The target is the BRCT domain of DNA ligase from Campylobacter hominis.

Target sequence: ISQNVFTKKTVVITGTLSISRDEMKEKLIKMGANVTNSVSKKTDFVLFGKDAGSKLEKAKMLGVKAISEDEFKEML

Starting nanobody, numbered sequentially along its chain: EVQLVESGGGLVQPGRSLTLSCAASGFTSSIIQRGWYRQAPGKQRELVAAIARTITGYADSVKGRFTISRDNAKNSIYLQMNSLRPEDTALYYCAASEGLFEYQYWGQGTQVTVSS

The two are predicted to dock like this:
């Protein structure tokens, strides 16, 4: 059962982060999120860093919420 | 100290709706996440809904029926419960946390009973 807003969320990471993608993935998995490589209608949000590319554009086209790395850090 | 007060519980028939409210007072500026938990007799407490900034989350059993919302001006969160079922019967707790992992502040709970 969910313990936070990220639990059971499907998340795609894109762009250059201040930490490695593996490290960010581990944080999200610890919160109960599912991290995937492709944006779809089932994606709950995209976590983006600098120079985010086609995945952020696809999120916009599908109406998938986007959260910057800075916004995510403010929640930790 | 943060204090949380729930209201809005009661006895309702299956298929009906209720709105729960939770007002927070005290020094709330450090609160990152707020949520609703419930506990039915003989069961463990479970998260029902949570909100942090613009992100909401729901237990699978309530998705599409329950909606969490927040009014920052009133330091309050709400739980709109539609299409209530007998299995929704529980003591509902408001909770708040300074991070995303563990809730530090809890209300006393408000009883929701769904029975014909």
């Amino acid at each position: 059962i969910s313990q936070n807003v990220f639990t059971k969320k499907t998340v795609v990471i894109t762009g250059t982060l201040s930490i490695s993608r593996d490290e960010m993935k581990e944080k999200l998995i610890k919160m109960g999120a599912n991290v995937t490589n492709s944006v779809s209608k089932k994606t709950d949000f995209v976590l983006f860093g600098k120079d985010a590319g086609s995945k952020l554009e696809k999120a916009k086209m599908l109406g998938v919420k986007a959260i910057s790395e800075d916004e995510f850090k403010e929640m930790l | 100290e943060v204090q949380l007060v729930e209201s809005g519980g009661g006895l309702v028939q299956p298929g009906r709706s209720l709105t729960l409210s939770c007002a927070a007072s005290g020094f709330t500026s450090s609160i990152i996440q707020r949520g609703w938990y419930r506990q039915a007799p003989g069961k463990q407490r479970e998260l029902v809904a949570a909100i942090a900034r613009t992100i909401t989350g729901y237990a699978d059993s309530v998705k599409g029926r329950f909606t969490i919302s927040r009014d920052n001006a009133k330091n309050s969160i709400y739980l709109q419960m539609n299409s209530l079922r007998p299995e929704d019967t529980a003591l509902y707790y408001c909770a708040a946390s300074e991070g995303l992992f563990e809730y530090q502040y809890w209300g006393q709970g408000t009883q929701v009973t769904v029975s014909s």

None of these binders was made or assayed, so every structure and outcome is computed rather than measured.

What does G99I+F101R, in CDR3, do to the starting nanobody?

Prediction: Computed binding goes down, and the start remains the working design. Binder Gly99 only grazes target Met75, while binder Phe101 rests against target Met31. Trading that hydrophobic ring for a charge may be costly, but the variant cannot be placed reliably on the target, and either swap could be responsible.

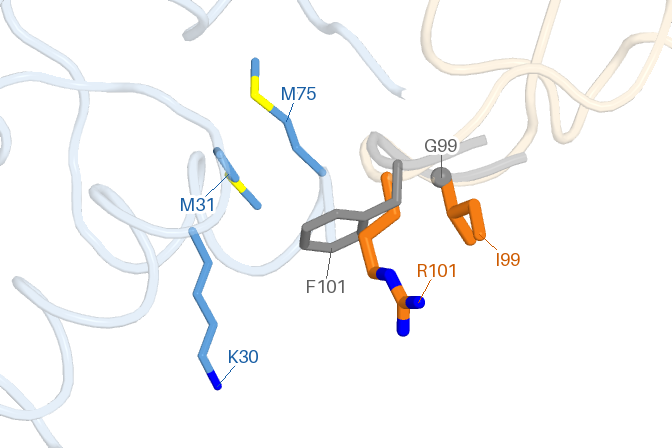
G99I+F101R near target Lys30, Met31 and Met75, with old side chains in gray, new ones in orange and target residues in blue. Each close-up shows one of several predicted models, with close polar atoms joined by dashes; the text follows the consensus of the predictions, so the two can differ.

How does Q33V, in CDR1, fare?

Prediction: This swap is predicted to diminish binding and is dropped. Binder Gln33 lies against target Asn4 and Val5 and hydrogen-bonds to the Val5 backbone. A valine side chain cannot make that bond, which may be why no dependable pose emerges.

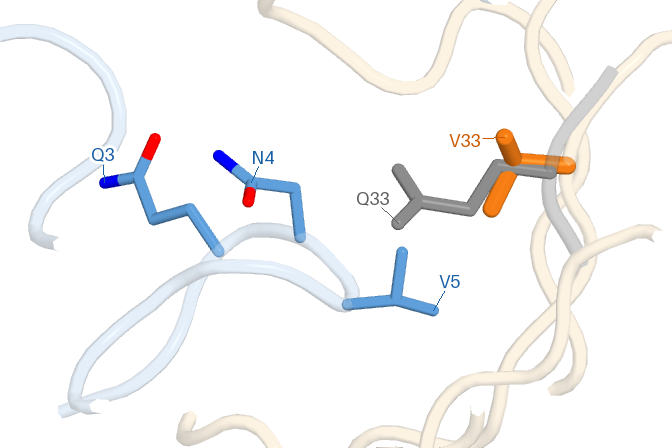
Q33V, laid onto the earlier design's pose, beside target Gln3, Asn4 and Val5.

What follows from Y103N, in CDR3?

Prediction: The variant is predicted to bind more tightly and becomes the working design. Where Tyr103 merely brushes target Gln3, Asn103 makes a backbone hydrogen bond to target Ser2. Elsewhere, binder Tyr37 bonds to the target's Gln3 backbone, and binder Leu47 and Ile55 reach target Asn4 and Phe45, respectively. Links to target Lys8 and Lys9 are lost, so a closer fit along the target's N-terminus seems to outweigh them.

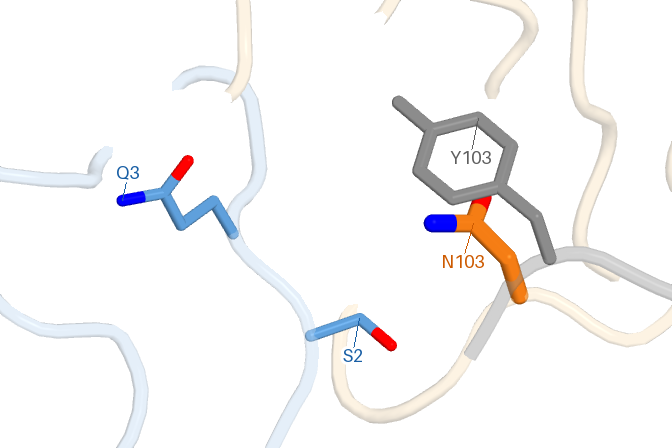
Y103N beside target Ser2 and Gln3.

What if CDR3 takes G99R+F101Y?

Prediction: Computed binding goes up, and both swaps are kept. Arg99 skims target Met75, as glycine does, and also Leu76. Tyr101 holds on to target Met31 but gives up the phenylalanine's contacts with target Ile1, Ser2 and Lys30. Binder Ala50 now meets target Val5, though these changes do not clearly explain the gain.

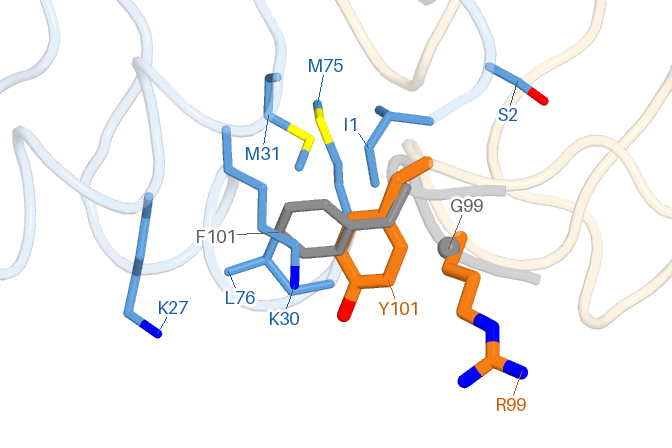
G99R+F101Y among target residues including Ile1, Ser2, Met31, Met75 and Leu76.

Where does I55L+E102R, spanning CDR2 and CDR3, lead?

Prediction: The pair is superior by the score and joins the working design. Leu55 occupies the same largely hydrophobic patch as isoleucine, against target Val5, Phe6, Phe45, Lys65 and Ile67, but leaves Met75. Binder Leu100 gains target Phe72, while binder Thr54 loses its bond to target Lys65. Position 102 hardly meets target Ser2 with either charge. Adjusted packing or the charge reversal could account for the result.

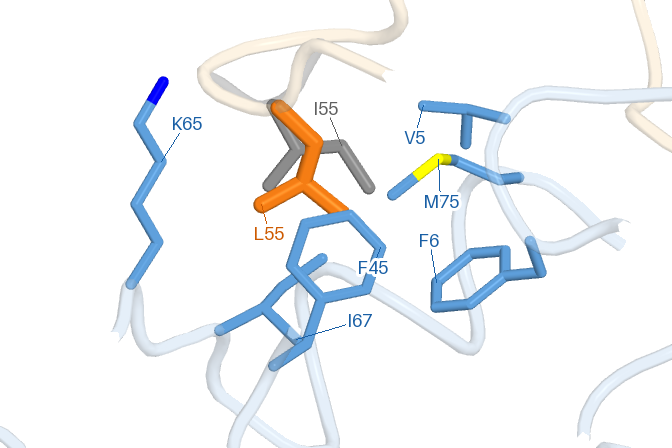
I55L with target Val5, Phe6, Phe45, Lys65, Ile67 and Met75.

What is the effect of G57Q+Y58D, in CDR2?

Prediction: The variant is predicted to bind more weakly and is set aside. Unlike glycine, Gln57 presses on target Val5 and bonds to the backbone of target Asn4 and Thr7. Asp58, however, has no lasting contact, whereas Tyr58 makes a backbone hydrogen bond to target Lys9. That loss, or the loss of glycine's flexibility, may outweigh the new bonds.

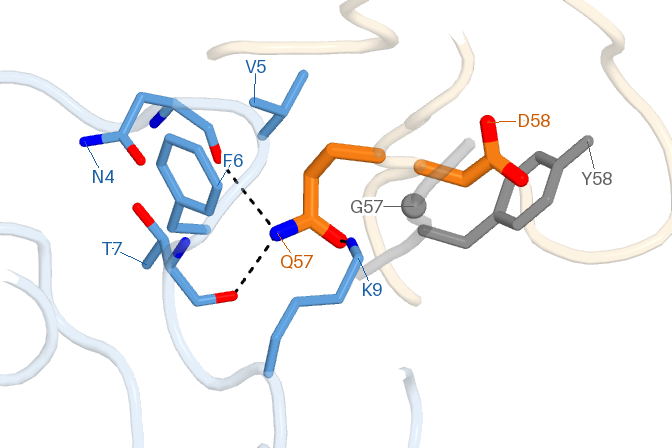
G57Q+Y58D near target Asn4, Val5, Thr7 and Lys9.

How about A50V+L55T, also in CDR2?

Prediction: Computed binding goes down sharply, and neither swap is kept. In the working design, Ala50 sits against target Val5, and Leu55 covers the patch around target Phe6, Phe45 and Ile67. The variant has no trustworthy pose. Threonine may be too small and polar for that patch, or valine may crowd the alanine's space.

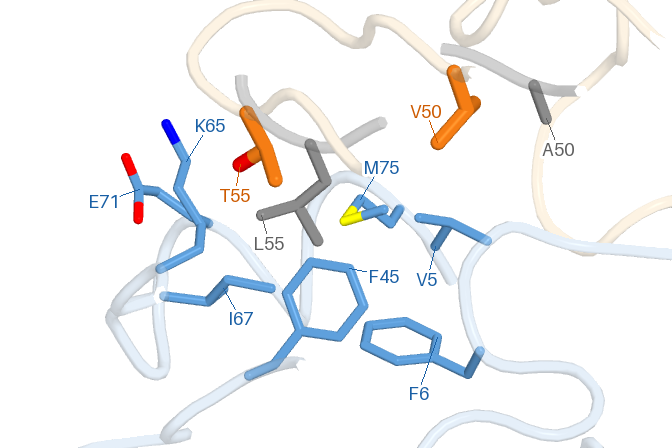
A50V+L55T near target Val5, Phe6, Phe45 and Ile67.

What does R99K do in CDR3?

Prediction: Computed binding is essentially unchanged, so Arg99 stays. Both side chains lie against target Leu76 and hydrogen-bond to its backbone, suggesting that either long, positive residue suits this end of the target. Binder Leu55 slips off target Val5 at no evident cost.

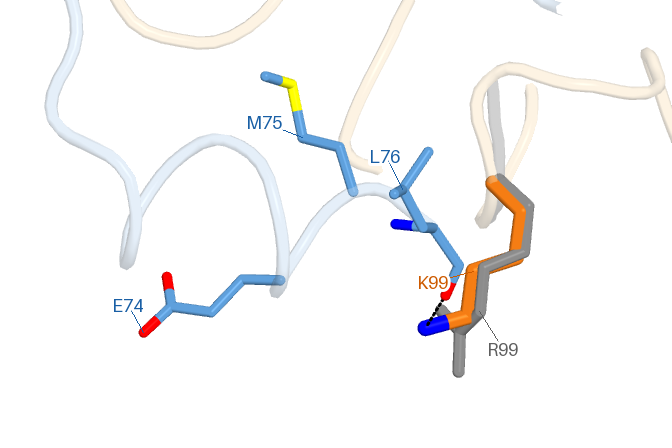
R99K beside target Glu74, Met75 and Leu76.

What happens with Q33E+R102Y, in CDR1 and CDR3?

Prediction: The pair is predicted to diminish binding greatly and is discarded. No reliable placement is found. Binder Gln33 bonds to the backbone of target Val5, and glutamate, though similar in shape, has no amide hydrogen to donate. This would fit the Q33V result, but R102Y may contribute too, even though Arg102 only grazes target Ser2.

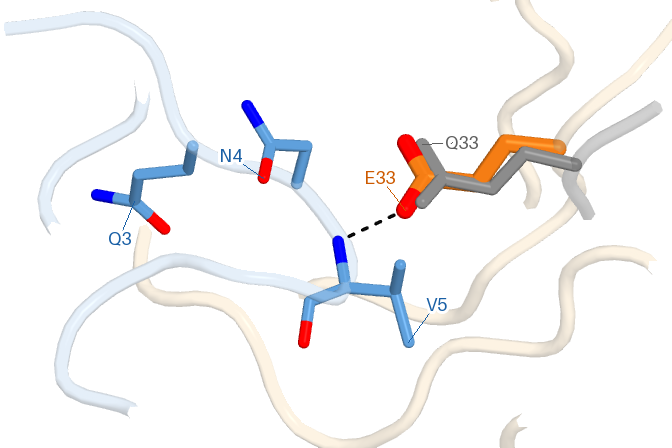
Q33E beside target Gln3, Asn4 and Val5.

How does the working design respond to T54L, in CDR2?

Prediction: The variant is far inferior by the score, so Thr54 stays. Threonine scarcely reaches target Lys65, whereas leucine makes a backbone hydrogen bond to it and leans on target Ile67, Glu71 and Met75. Other contacts shift both ways: binder Leu47, Arg53 and Tyr58 lose target Asn4, Met75 and Lys9, respectively, while Gln33, Leu55 and Thr56 of the binder gain partners. The larger side chain may push the loop into a poorer fit despite its added contacts.

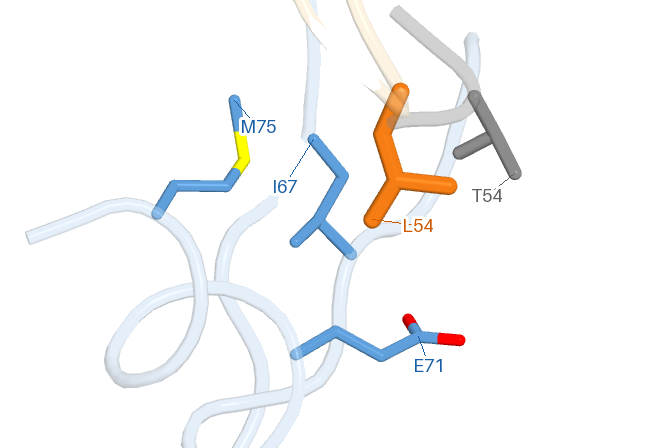
T54L with target Ile67, Glu71 and Met75.

What comes of I32L+L100V, in CDR1 and CDR3?

Prediction: Computed binding goes down, leaving the working design as it is. Binder position 32 touches target Met75 either way. Val100 retains target Phe6 and Met75 but loses the leucine's reach to Asn4, Met31 and Phe72, and binder Arg99 loses its bond to target Leu76. An underfilled hydrophobic site is a plausible cause, although the swaps are not separated.

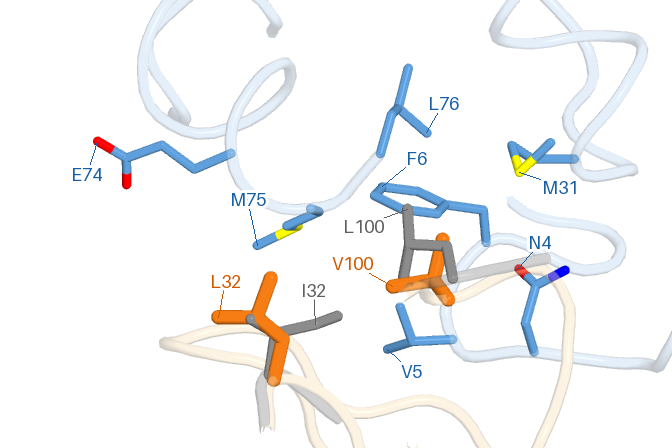
I32L+L100V near target Asn4, Phe6, Met31 and Met75.

What if CDR2 carries R53D+G57Y?

Prediction: This variant is predicted to bind much more weakly and is dropped. Binder Arg53 forms a salt bridge with target Glu74 and rests on Met75, whereas Asp53 puts a negative charge near target Glu71. Tyr57 adds packing against target Val5 and Thr7, but binder Ala50, Tyr58 and Leu100 each lose a contact. Charge repulsion probably hurts, and replacing Gly57 may as well.

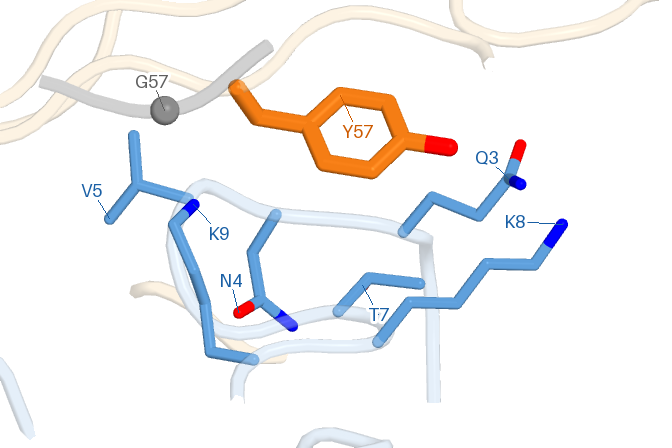
G57Y near target Val5, Thr7 and Lys9.

How does T54N+N103W, in CDR2 and CDR3, turn out?

Prediction: The pair is predicted to boost binding and is carried forward. Asn54 replaces threonine's faint contact with a hydrogen bond to the backbone of target Ala66. Trp103 trades the bond to target Ser2 for one to the Gln3 backbone, which binder Tyr37 releases. Binder Arg53 shifts its packing from target Met75 to Glu71. Both new side chains can donate hydrogen bonds to exposed backbone, so either may supply the gain.

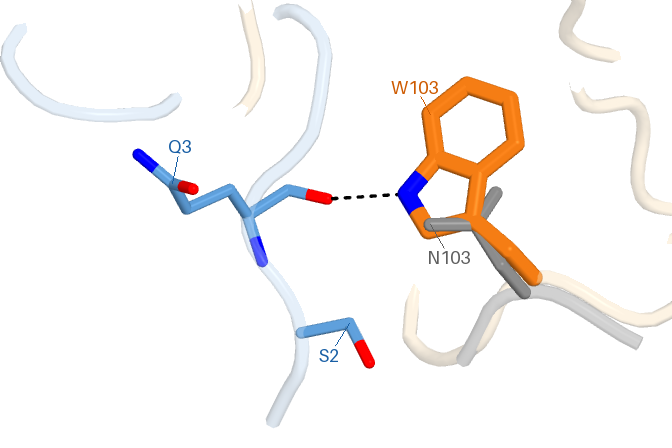
N103W beside target Ser2 and Gln3.

What does I32M+N54Y, in CDR1 and CDR2, bring?

Prediction: Computed binding goes down steeply, and the swaps are rejected. Met32 preserves isoleucine's contact with target Met75. Tyr54 abandons target Ala66, bonds to Lys65 and Glu74, and lies on Ile67, Glu71 and Met75. Meanwhile, binder Gln33 loses its hold on target Asn4 and Val5. The resemblance to T54L suggests that bulk at position 54 unseats other parts of the interface.

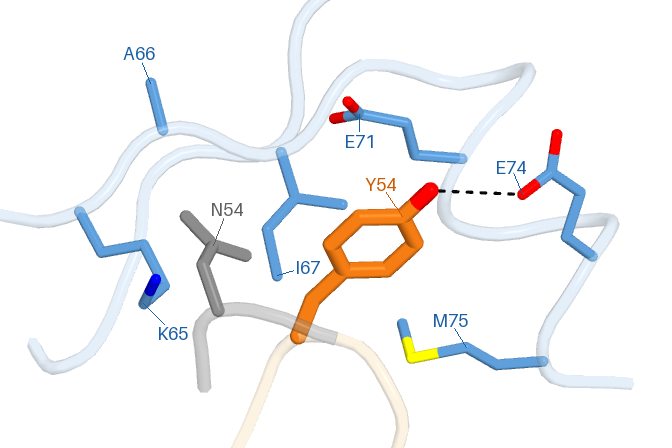
N54Y with target Lys65, Ala66, Ile67, Glu71, Glu74 and Met75.

What happens when CDR3 takes R99K+L100P+R102W?

Prediction: The variant is far inferior by the score and is not kept. Its position on the target is uncertain. Binder Leu100 normally nestles among target Phe6, Met31, Phe72 and Met75, pairing backbones with Met75. Proline lacks both leucine's reach and a backbone amide hydrogen. Since R99K alone changes little, suspicion falls on L100P, though R102W cannot be cleared.

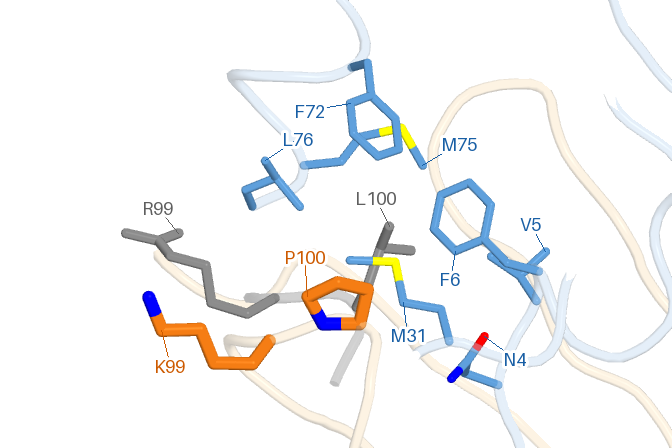
R99K+L100P near target Phe6, Met31, Phe72, Met75 and Leu76.

Where does T56I+S97A+Y101H, across CDR2 and CDR3, lead?

Prediction: The variant is predicted to bind more tightly and becomes the working design. Binder position 56 still only skims target Val5 and Phe45, and position 97 still has no stable contact. His101 lets go of target Met31, keeps the tyrosine's contact with Ile1 and backbone pairing with Ser2, and adds a further hydrogen bond to Ser2. Binder Arg53 regains target Met75. A firmer hold on the N-terminus may help, but no swap can be credited alone.

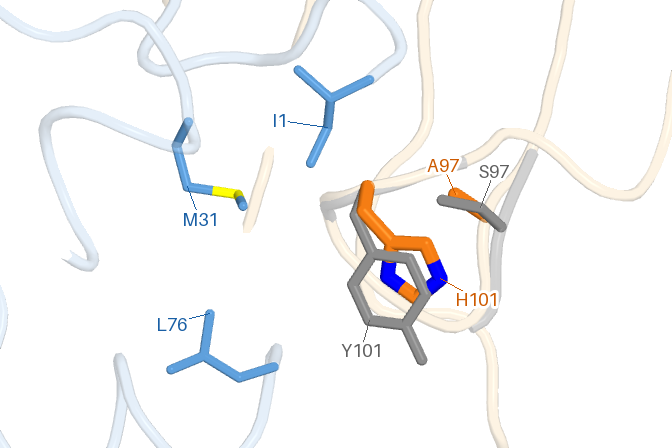
S97A+Y101H with target Ile1, Met31 and Leu76.

How does R99G+R102Y, in CDR3, fare?

Prediction: These swaps are predicted to diminish binding greatly and are dropped. Gly99 loses arginine's packing and hydrogen bond at target Leu76, while Tyr102, like arginine, just brushes target Ser2. Binder Arg53 and His101 lose target Glu71 and Ile1, respectively, and new links to target Asp44 and Asn4 apparently do not compensate. Releasing Leu76 may matter, as may removing positive charge from the loop.

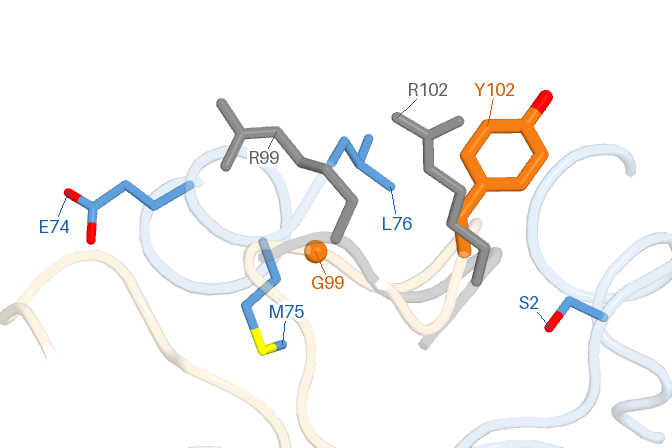
R99G+R102Y near target Ser2, Glu74, Met75 and Leu76.

What is the effect of L100T+R102K, in the same loop?

Prediction: Computed binding goes down, and the working design stands. Thr100 keeps target Phe6 and Met75 and adds a bond to the Met75 backbone, but loses Met31 and Phe72. Lys102 stays as marginal to target Ser2 as arginine, while several bonds shift elsewhere. As with valine, a short side chain at position 100 probably leaves the hydrophobic site underfilled.

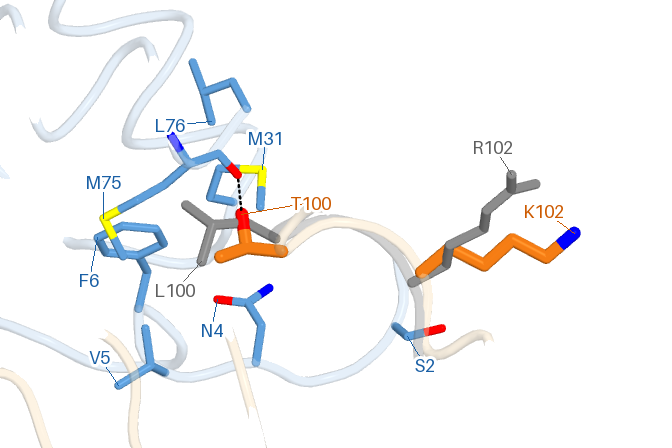
L100T+R102K near target Ser2, Phe6, Met31 and Met75.

The best design overall is predicted to bind far more tightly than the start, from which it differs by T54N+I55L+T56I+S97A+G99R+F101H+E102R+Y103W.

Final sequence: EVQLVESGGGLVQPGRSLTLSCAASGFTSSIIQRGWYRQAPGKQRELVAAIARNLIGYADSVKGRFTISRDNAKNSIYLQMNSLRPEDTALYYCAAAERLHRWQYWGQGTQVTVSS

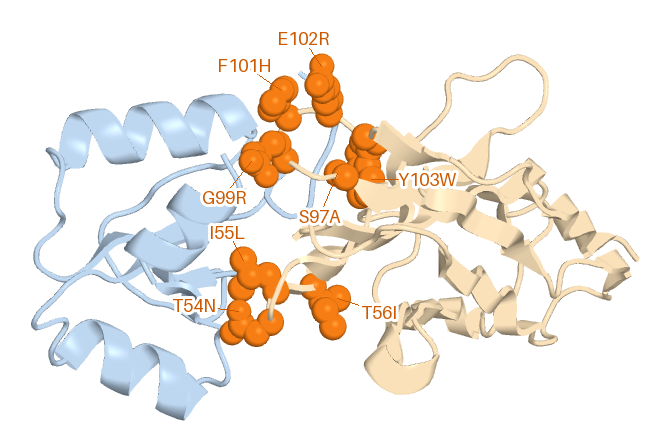
The whole final complex, with the target pale blue, the binder pale orange and side chains that differ from the start as orange spheres.

The predictions favor a binder that covers two hydrophobic sites, with Leu55 against target Phe6, Phe45 and Ile67, and Leu100 against target Phe6, Met31, Phe72 and Met75. Binder Ile32 adds to the packing on Met75, and the small Ala50 and Ala52 of the binder sit against target Val5.

Around these sites, they favor hydrogen bonds to the target's backbone: from binder Gln33 to Val5, Asn54 to Ala66, Trp103 to Gln3, the His101 backbone to Ser2, and arginine or lysine at 99 to Leu76. A positive side chain at binder position 53 suits target Glu71 and Glu74.

They argue against replacing binder Gln33 or putting a bulky hydrophobic residue at 54. With less certainty, because those swaps come in combinations, they also disfavor an acid at 53 or 58, short or polar residues at 55 and 100, large residues at 57 and aromatics at 102. Extra contacts at one position are a poor guide to computed binding when they come at the expense of the rest of the interface.